# Fitting a nanobody to a fungal DUF3421 protein

The surface this nanobody covers is a patchwork of loops, strand segments and a short stretch of helix. It belongs to a DUF3421 domain-containing protein from Agaricomycetes, and the sequence may be just one domain of that protein. All structures and effects on binding here are computational predictions, not measurements.

Target: MEHIGAPGFPQMTPPMPQPHFDQQRAAAPTQQAPSSGFRIPLHSSSAFPQRDLAGPPPCHDLDGSPVYIGSAIFDKSVHPCKIGPHLHVPCSVAYGGSEVGHKGRYDLLPFVPDTMEFVRTSQGRIPAGRRPVEGGYEEDGTPLYHAVGSVNGLKVPGKTGTHLGGCNLSFGGGEHVVRDNYEILCWK

Starting nanobody: QVQLVESGGGLVQAGGSLRLSCAASGFTLSNSQVYWYRQAPGKEREWVAAINPGGTDTRYADSVKGRFTISRDNAKNTVYLQMNSLKPEDTAVYYCNVWKEIRPFRWEEYWGQGTQVTVSA

Structure prediction before any mutation:
Amino acid sequence: MEHIGAPGFPQMTPPMPQPHFDQQRAAAPTQQAPSSGFRIPLHSSSAFPQRDLAGPPPCHDLDGSPVYIGSAIFDKSVHPCKIGPHLHVPCSVAYGGSEVGHKGRYDLLPFVPDTMEFVRTSQGRIPAGRRPVEGGYEEDGTPLYHAVGSVNGLKVPGKTGTHLGGCNLSFGGGEHVVRDNYEILCWK
Amino acid sequence: QVQLVESGGGLVQAGGSLRLSCAASGFTLSNSQVYWYRQAPGKEREWVAAINPGGTDTRYADSVKGRFTISRDNAKNTVYLQMNSLKPEDTAVYYCNVWKEIRPFRWEEYWGQGTQVTVSA
Repeated sequence: MEHIGAPGFPQMTPPMPQPHFDQQRAAAPTQQAPSSGFRIPLHSSSAFPQRDLAGPPPCHDLDGSPVYIGSAIFDKSVHPCKIGPHLHVPCSVAYGGSEVGHKGRYDLLPFVPDTMEFVRTSQGRIPAGRRPVEGGYEEDGTPLYHAVGSVNGLKVPGKTGTHLGGCNLSFGGGEHVVRDNYEILCWK
Repeated sequence: QVQLVESGGGLVQAGGSLRLSCAASGFTLSNSQVYWYRQAPGKEREWVAAINPGGTDTRYADSVKGRFTISRDNAKNTVYLQMNSLKPEDTAVYYCNVWKEIRPFRWEEYWGQGTQVTVSA
């Protein structure tokens, strides 16, 4: 495991706390476990963890290579991302119409079928009665969640949120916006 | 000051057992992810076991599955590694590695100084 503060994090600018709905994490010593799940911190030079730690891949690329779910860490925001260990830059994010490789820190979210599942949704909605796995937040603290959507029949990890009105997926160098019939990751 | 101290290592015969402890002072482990690593002479450091803050998700390297158990006692601010059926190839310095979430998705990493485990044939 690599140390926090490796390349990809600004060291010269004081960080500003992001306001977001995760205030419950600062609660008293008897607080509940974080809604973001068990995460494996990585960065672009990290060896991808062995299967026993990383868990089963939730998705596969065109060539059958495993594809994982994670969160890319930026100075003021955190964005659910795609992780392809076989790719030149393993972590990628949908942004500004493009698939953007992320060379900073990111977290791998192991998929645990016994405790989490993908739930069909549309239009940025959180399915009624369901609790999404927290995947990140915008600079203003607006929550982001993990999504899987279809791009030409291929399941691709990405991000969703009520403010997005759908999900944003990174694939083939582009950003793909899918508004219907995609999935959001929820606790069982 | 913030410290992680491993203890419980020592010399044991093959087939024996040891329980390692990783005790934190200066911060609370209850919301931290904890990993055990080991490093044998002349080898790279390797991952052994991991436990989530709630203790409900535990993971093990293939080489130790069924023999080692990771657990936590948050009231004592301590994580344990119970090592059973020890083999000479388990001989290594064992390290506790803690990832403390200081803000959502922001982590601080801590390492202990290690405890020696020696398993004689």

Numbering is sequential along each chain, not by an antibody scheme. Residues are the nanobody's unless labelled as the target's. Initially, CDR1 and CDR2 meet target Phe38 and Leu53, the framework lies near target Asp52, and CDR3 reaches target Pro41 and a pocket around target Val78. Each trial modifies the incumbent, the best design so far, and is compared with it.

## The CDR2 and CDR3 loops

Problem 1. Gly54 in CDR2 has no steady contact, and Glu101 in CDR3 grazes target Ser36. Does predicted binding get worse or better with Gly54Asp/Glu101Leu?

Solution. Better, most likely, and this becomes the incumbent. The pose shifts, but neither new residue holds a steady contact, so the contacts leave the gain unexplained.

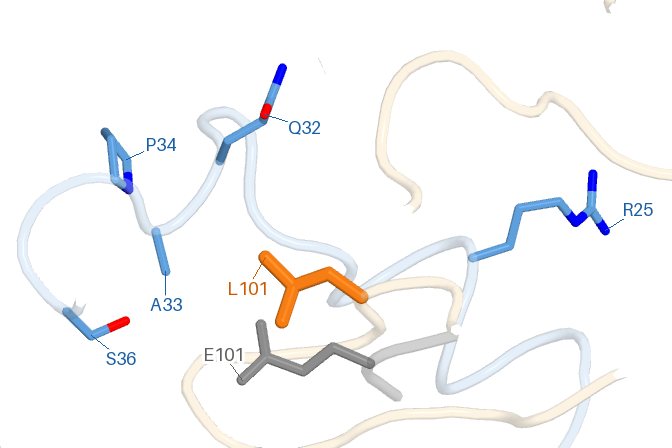
Glu101Leu near target Gln32, Pro34 and Ser36, with the old side chain gray, the new one orange and target residues blue. Only one of the repeated predictions is pictured each time, with dashes for its possible hydrogen bonds; the text goes by what most predictions agree on, which may be fewer bonds.

Problem 2. Pro53 in CDR2 has no lasting contact, while Trp99 in CDR3 rests on target Pro41. Is Pro53Ile/Trp99Phe predicted to be better, worse or a tie?

Solution. Better, and both substitutions are kept. Phe99 still covers target Pro41, and Ile53 reaches target Gln31 and Pro34. Ala50 now meets target Phe38, while Asp54 touches target Gln32 and hydrogen-bonds to the backbone of target Ala33. CDR2's wider grip may explain the gain.

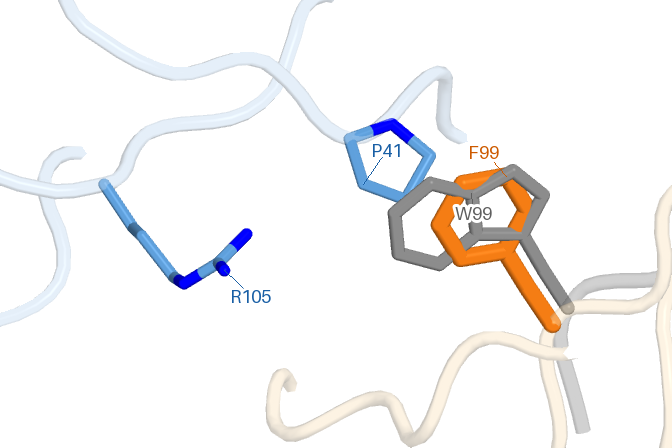
Trp99Phe beside target Pro41 and Arg105.

Problem 3. Leu101 has no steady partner, and Trp107 in CDR3 lies on target Pro41. Is the nanobody a worse binder after Leu101Gln/Trp107Phe?

Solution. Yes, it is predicted to bind worse. Phe107 keeps target Pro41, and Gln101 finds no partner. Arg59 gains target Pro110, but Asp54 leaves target Gln32 and Arg106 leaves target Ile73, so the cost may be indirect.

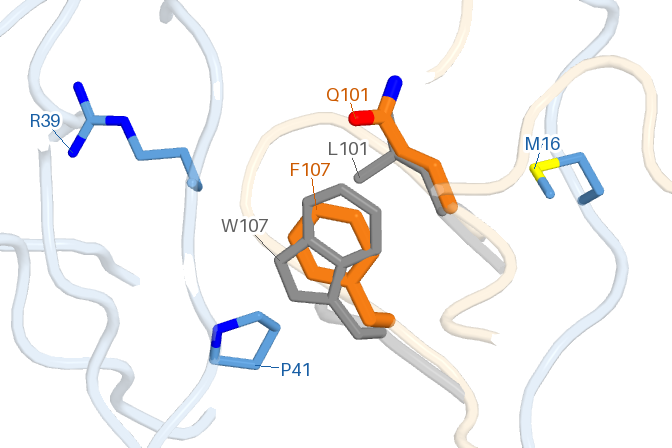
Leu101Gln/Trp107Phe with target Arg39 and Pro41.

Problem 4. Phe105 in CDR3 fills the pocket formed by target Ser36, Arg39, Ser71, Val78, Gly135, Gly136 and Tyr137, and Trp107 covers target Pro41. Would Phe105Tyr/Trp107Phe strengthen binding?

Solution. No, predicted binding stays about the same, and the incumbent stands. Both rings keep their packing, and Tyr105 adds hydrogen bonds to the backbone of target Glu134, Gly135 and Gly136. These may only repay the cost of taking a hydroxyl out of water.

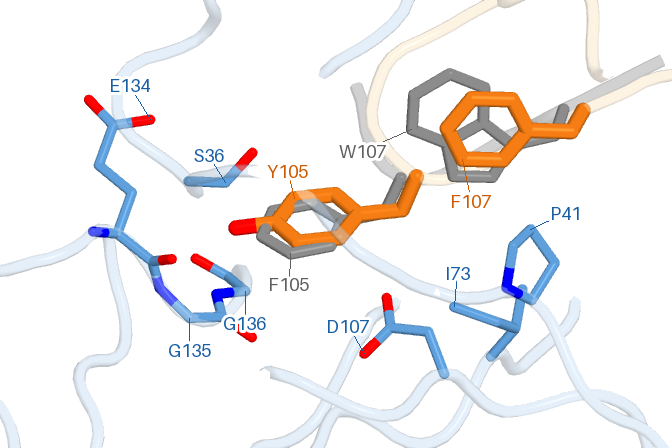
Phe105Tyr/Trp107Phe with target Pro41, Glu134, Gly135 and Gly136.

Problem 5. Asn52 in CDR2 leans on target Phe38, and the backbone of Pro104 in CDR3 hydrogen-bonds to target Tyr137. Is Asn52Ser/Pro104Met tolerated without loss of affinity?

Solution. Yes, with predicted affinity about unchanged, so it is not adopted. Ser52 retains target Phe38, and Met104 trades the hydrogen bond for packing on target Ser36 and Glu134. Arg59 gains target Pro110 while Asp54 loses target Gln32 and Ala33, and these exchanges perhaps cancel.

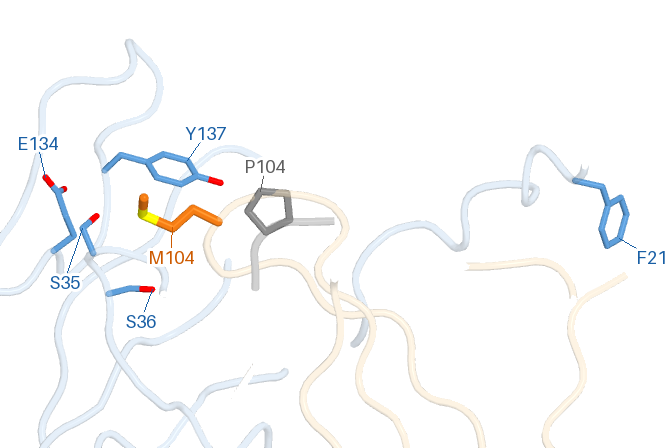
Pro104Met near target Ser36, Glu134 and Tyr137.

Problem 6. Phe99 sits on target Pro41, and Leu101 has no regular contact. Is there any binding benefit from Phe99Leu/Leu101Val?

Solution. None; the pair is a predicted liability. Leu99 still reaches target Pro41, Val101 holds nothing, and Asp54 loses target Gln32. A flat aromatic ring may suit proline better than leucine does, though Val101 could also be responsible.

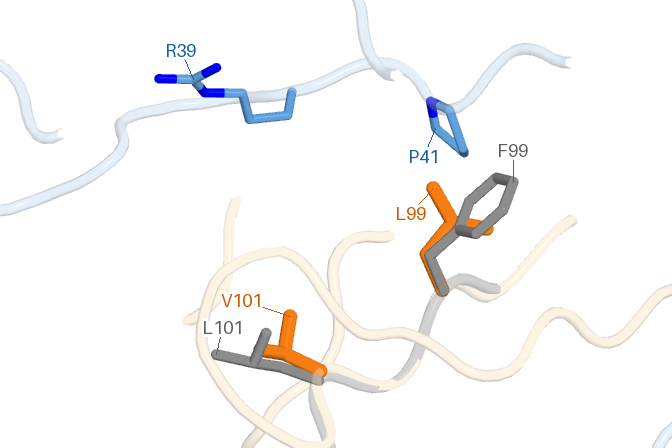
Phe99Leu/Leu101Val with target Arg39 and Pro41.

## The Phe38 patch and the Val78 pocket

Problem 7. Tyr35 in CDR1 packs against target Phe38 and Leu53 and hydrogen-bonds to the backbone of target Arg39. Phe105 occupies the pocket. Does binding get worse or better with Tyr35Lys/Phe105Val?

Solution. Far worse, most likely. The model cannot place this variant reliably, so its contacts are unknown. Losing aromatic rings at both sites plausibly removes too much nonpolar packing.

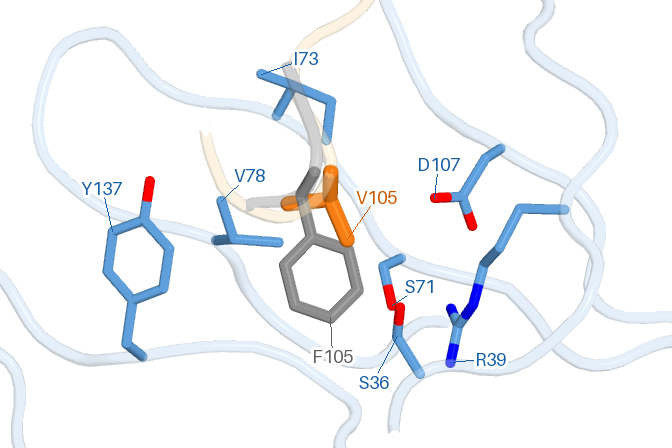
Phe105Val, laid onto the incumbent's pose, among target Ser36, Ser71, Val78 and Tyr137.

Problem 8. Tyr35 touches target Phe38, Arg39 and Leu53, while Ile51 in CDR2 only brushes target Phe38. Is Tyr35Arg/Ile51Phe predicted to be better, worse or a tie?

Solution. Worse. Arg35 keeps the backbone hydrogen bond and meets target Ile40, but gives up target Phe38 and Leu53. Phe51 has no steady contact, and Asp54 loses target Gln32 and Ala33. As with lysine, a charged chain seems a poor replacement for a ring on this nonpolar patch.

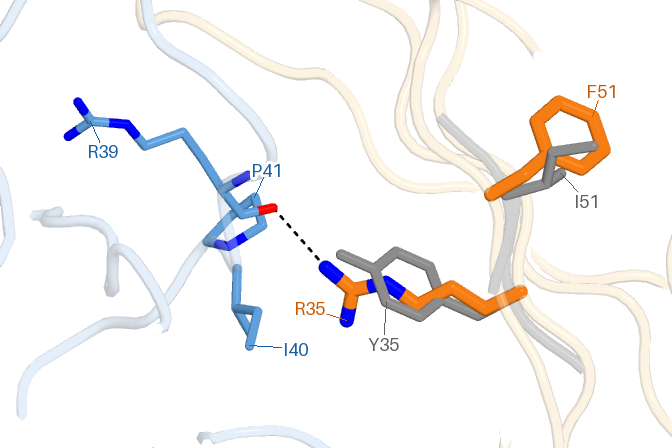
Tyr35Arg/Ile51Phe with target Arg39, Ile40 and Pro41.

Problem 9. Ala50 in CDR2 touches target Phe38, and Phe105 fills the pocket. Is the nanobody a worse binder after Ala50Val/Phe105Met?

Solution. Yes, it is expected to bind worse. Val50 stays on target Phe38, but Tyr35 loses its hydrogen bond. Met105 enters the pocket yet misses target Ser71, Gly136 and Tyr137, suggesting that a flexible chain fills it less well than a ring.

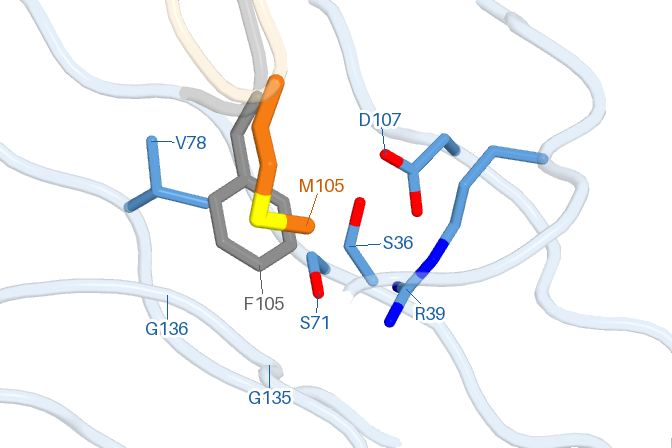
Phe105Met among target Ser36, Ser71, Val78 and Gly136.

Problem 10. Ser30 in CDR1 skims target Gln31, and Arg59 in CDR2 lies against target Phe38. Would Ser30Pro/Arg59Tyr strengthen binding?

Solution. No, predicted binding weakens sharply. Pro30 still only skims its neighbour, Tyr59 adds target Leu53, and Arg103 forms a salt bridge with target Asp22. Framework Asp62 stops packing on target Asp52. These contacts hardly explain so large a drop; proline might strain CDR1.

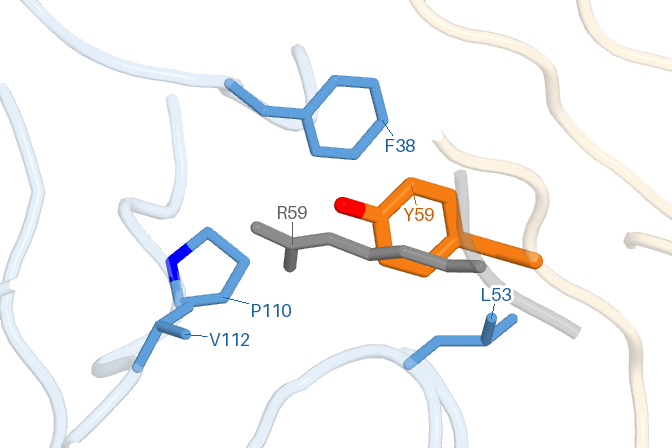
Arg59Tyr beside target Phe38, Leu53 and Pro110.

Problem 11. Asp54 packs on target Gln32 and Ala33, hydrogen-bonding to the latter's backbone, and Phe105 sits in the pocket. Is Asp54Tyr/Phe105Gly tolerated without loss of affinity?

Solution. No, much of the predicted affinity is lost. Tyr54 merely grazes target Ala26 and Gln32, Gly105 scarcely reaches target Ile73, Val78 and Asp107, and Arg106 slips off target Ile73. An emptied pocket is a likely cause, alongside the loosened CDR2.

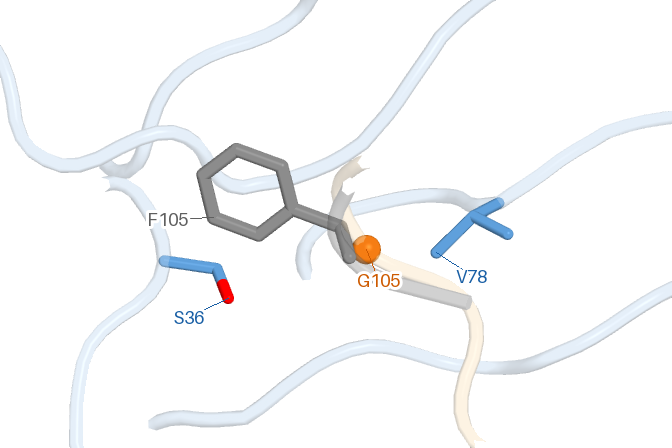
Phe105Gly with target Ser36 and Val78.

## The target loop from Gln31 to Phe38

Problem 12. Asn52 contacts target Phe38, and Ile53 contacts target Gln31 and Pro34. Is there any binding benefit from Asn52Trp/Ile53Lys?

Solution. None; it is a large predicted liability. Trp52 still touches target Phe38, but Lys53 has no steady partner, and Asp54 loses target Gln32 and Ala33. Added bulk and the loss of a nonpolar contact may together pry CDR2 off this loop.

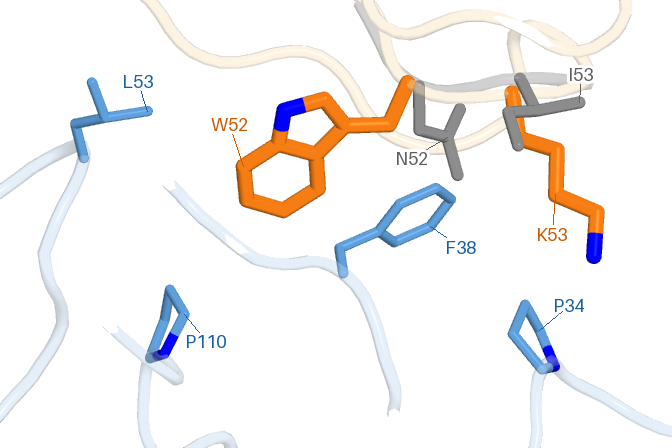
Asn52Trp/Ile53Lys with target Pro34 and Phe38.

Problem 13. Ser30 lightly touches target Gln31, and Asn52 rests on target Phe38. Does binding get worse or better with Ser30Ile/Asn52Gly?

Solution. Better, most likely, and this is the new incumbent. Ile30 packs against target Gln31, while Gly52 only grazes target Phe38. Isoleucine's larger surface may help, and position 52 seems to need little side chain, consistent with the serine and tryptophan trials.

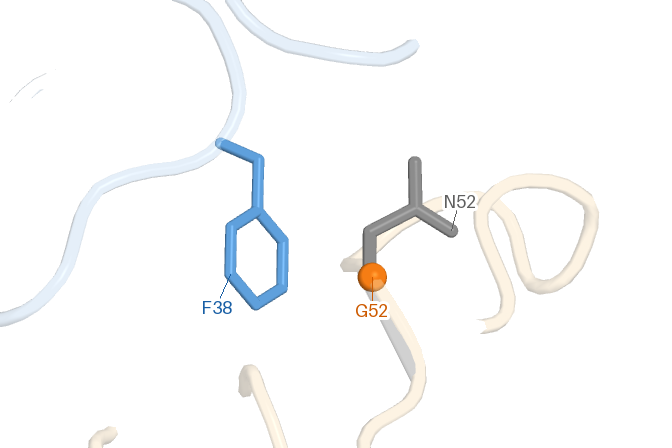
Asn52Gly beside target Phe38.

Problem 14. Asn31 in CDR1 packs on and hydrogen-bonds to target Gln31, and Ala50 touches target Phe38. Is Asn31Asp/Ala50Val predicted to be better, worse or a tie?

Solution. A tie, so the incumbent stays. Asp31 keeps only a glancing contact, Val50 holds target Phe38, and Tyr35 again loses its hydrogen bond. These bonds appear dispensable here, which points toward Met105 as the main cost in trial 9.

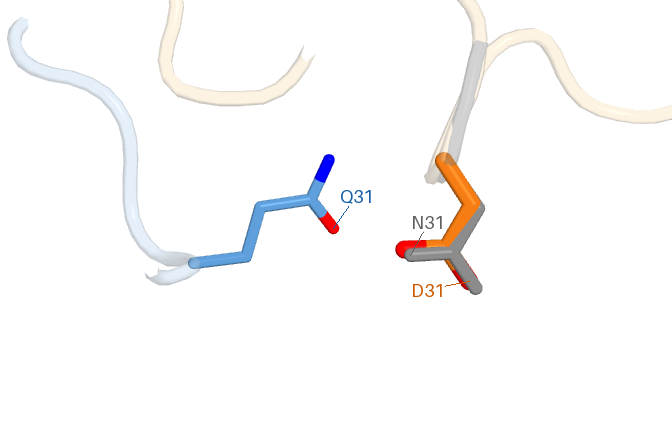
Asn31Asp beside target Gln31.

Problem 15. Asp57 in CDR2 packs against target Phe38, and Leu101 brushes target Pro34. Is the nanobody a worse binder after Asp57Asn/Leu101Val?

Solution. Yes, it is computed to bind worse. Asn57 keeps target Phe38, Val101 has no steady contact, and Phe105 regains target Arg39, which it does not touch in the incumbent. The contacts explain little, but every trial replacing Leu101 so far fares worse, so it may support CDR3's shape.

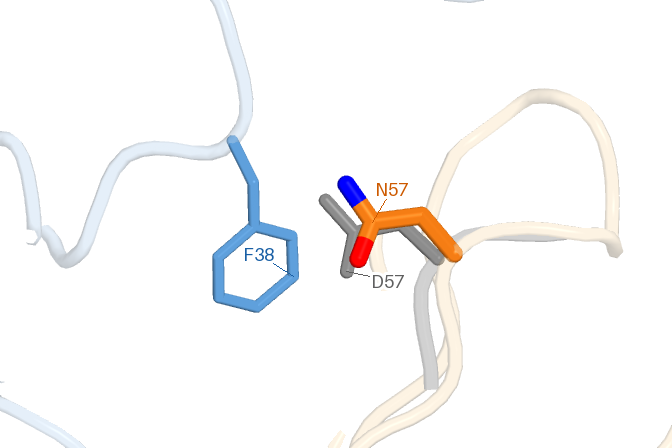
Asp57Asn beside target Phe38.

## The CDR3 aromatic positions

Problem 16. Asp54 rests on target Ala33, and Phe99 on target Pro41. Would Asp54Arg/Phe99Gly strengthen binding?

Solution. No, it is predicted to weaken greatly. Arg54 only grazes target Pro34, and Gly99 loses target Pro41. Tyr35 also leaves target Leu53, and Ile53 leaves target Pro34. Removing the ring and enlarging position 54 may each help unseat the nanobody.

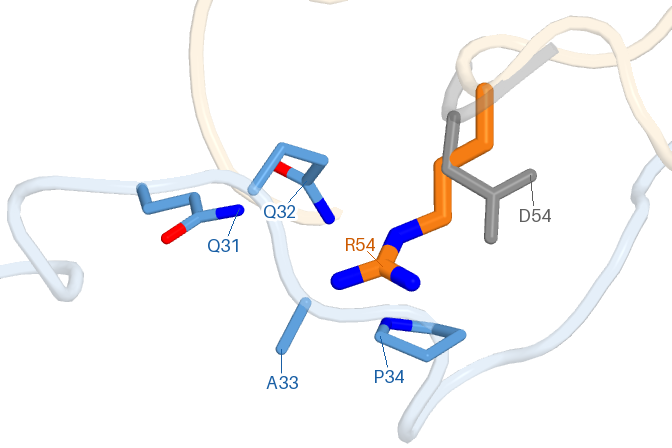
Asp54Arg near target Gln32, Ala33 and Pro34.

Problem 17. Phe105 contacts target Ser36, Ser71, Val78, Gly135, Gly136 and Tyr137, while Tyr110 in CDR3 has no steady contact. Is Phe105Val/Tyr110Trp tolerated without loss of affinity?

Solution. No, predicted affinity falls steeply. Val105 picks up target Glu134 but loses target Ser71 and Tyr137, and Trp110 finds no partner. Asp54 loses target Ala33, and Arg106 loses target Ile73. Tyr35, Phe99 and Arg103 gain target Pro41, Arg39 and Tyr137 respectively, without making up the deficit. Valine is probably too small for the pocket.

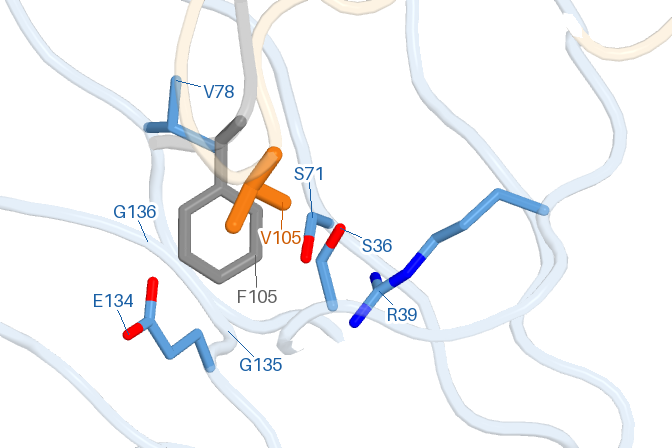
Phe105Val among target Ser36, Ser71, Val78 and Gly135.

## The whole interface

The best design is that of trial 13, carrying Ser30Ile/Asn52Gly/Pro53Ile/Gly54Asp/Trp99Phe/Glu101Leu. It is predicted to bind far better than the starting nanobody, with a confidently modelled interface.

Final nanobody: QVQLVESGGGLVQAGGSLRLSCAASGFTLINSQVYWYRQAPGKEREWVAAIGIDGTDTRYADSVKGRFTISRDNAKNTVYLQMNSLKPEDTAVYYCNVFKLIRPFRWEEYWGQGTQVTVSA

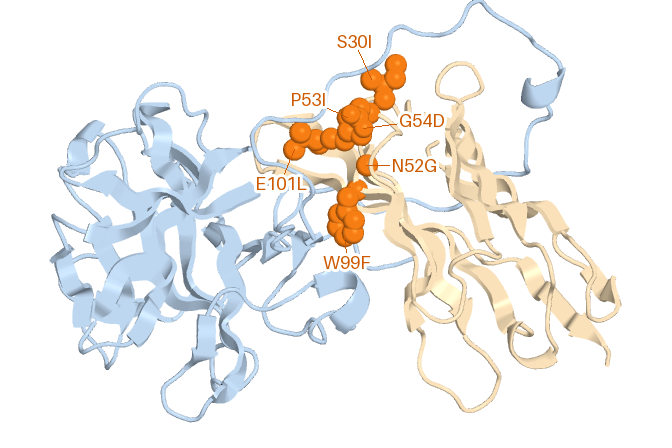
The final complex, with the target pale blue, the nanobody pale orange and side chains that differ from the start as orange spheres.

Because substitutions come in pairs and the pose moves, preferences at single positions are inferences. Most consistently, the predictions favor an aromatic ring at position 105, phenylalanine or tyrosine, in the pocket around target Val78. They also favor Tyr35 against target Phe38 and Leu53, and aromatic rings at 99 and 107 on target Pro41. Along the target loop bearing Gln31 and Pro34, they favor isoleucine at 30 and 53, a small residue at 52 and aspartate at 54. Leu101 and Arg59 are worth retaining, although their contacts do not show why.

The predictions disfavor nonaromatic residues at 99 or 105, positive charge at 35 or 53, bulk at 52 or 54, and the pairing of Pro30 with Tyr59. Extra hydrogen bonds or a new salt bridge do not guarantee a predicted gain; this target seems mainly to reward well-fitted nonpolar packing.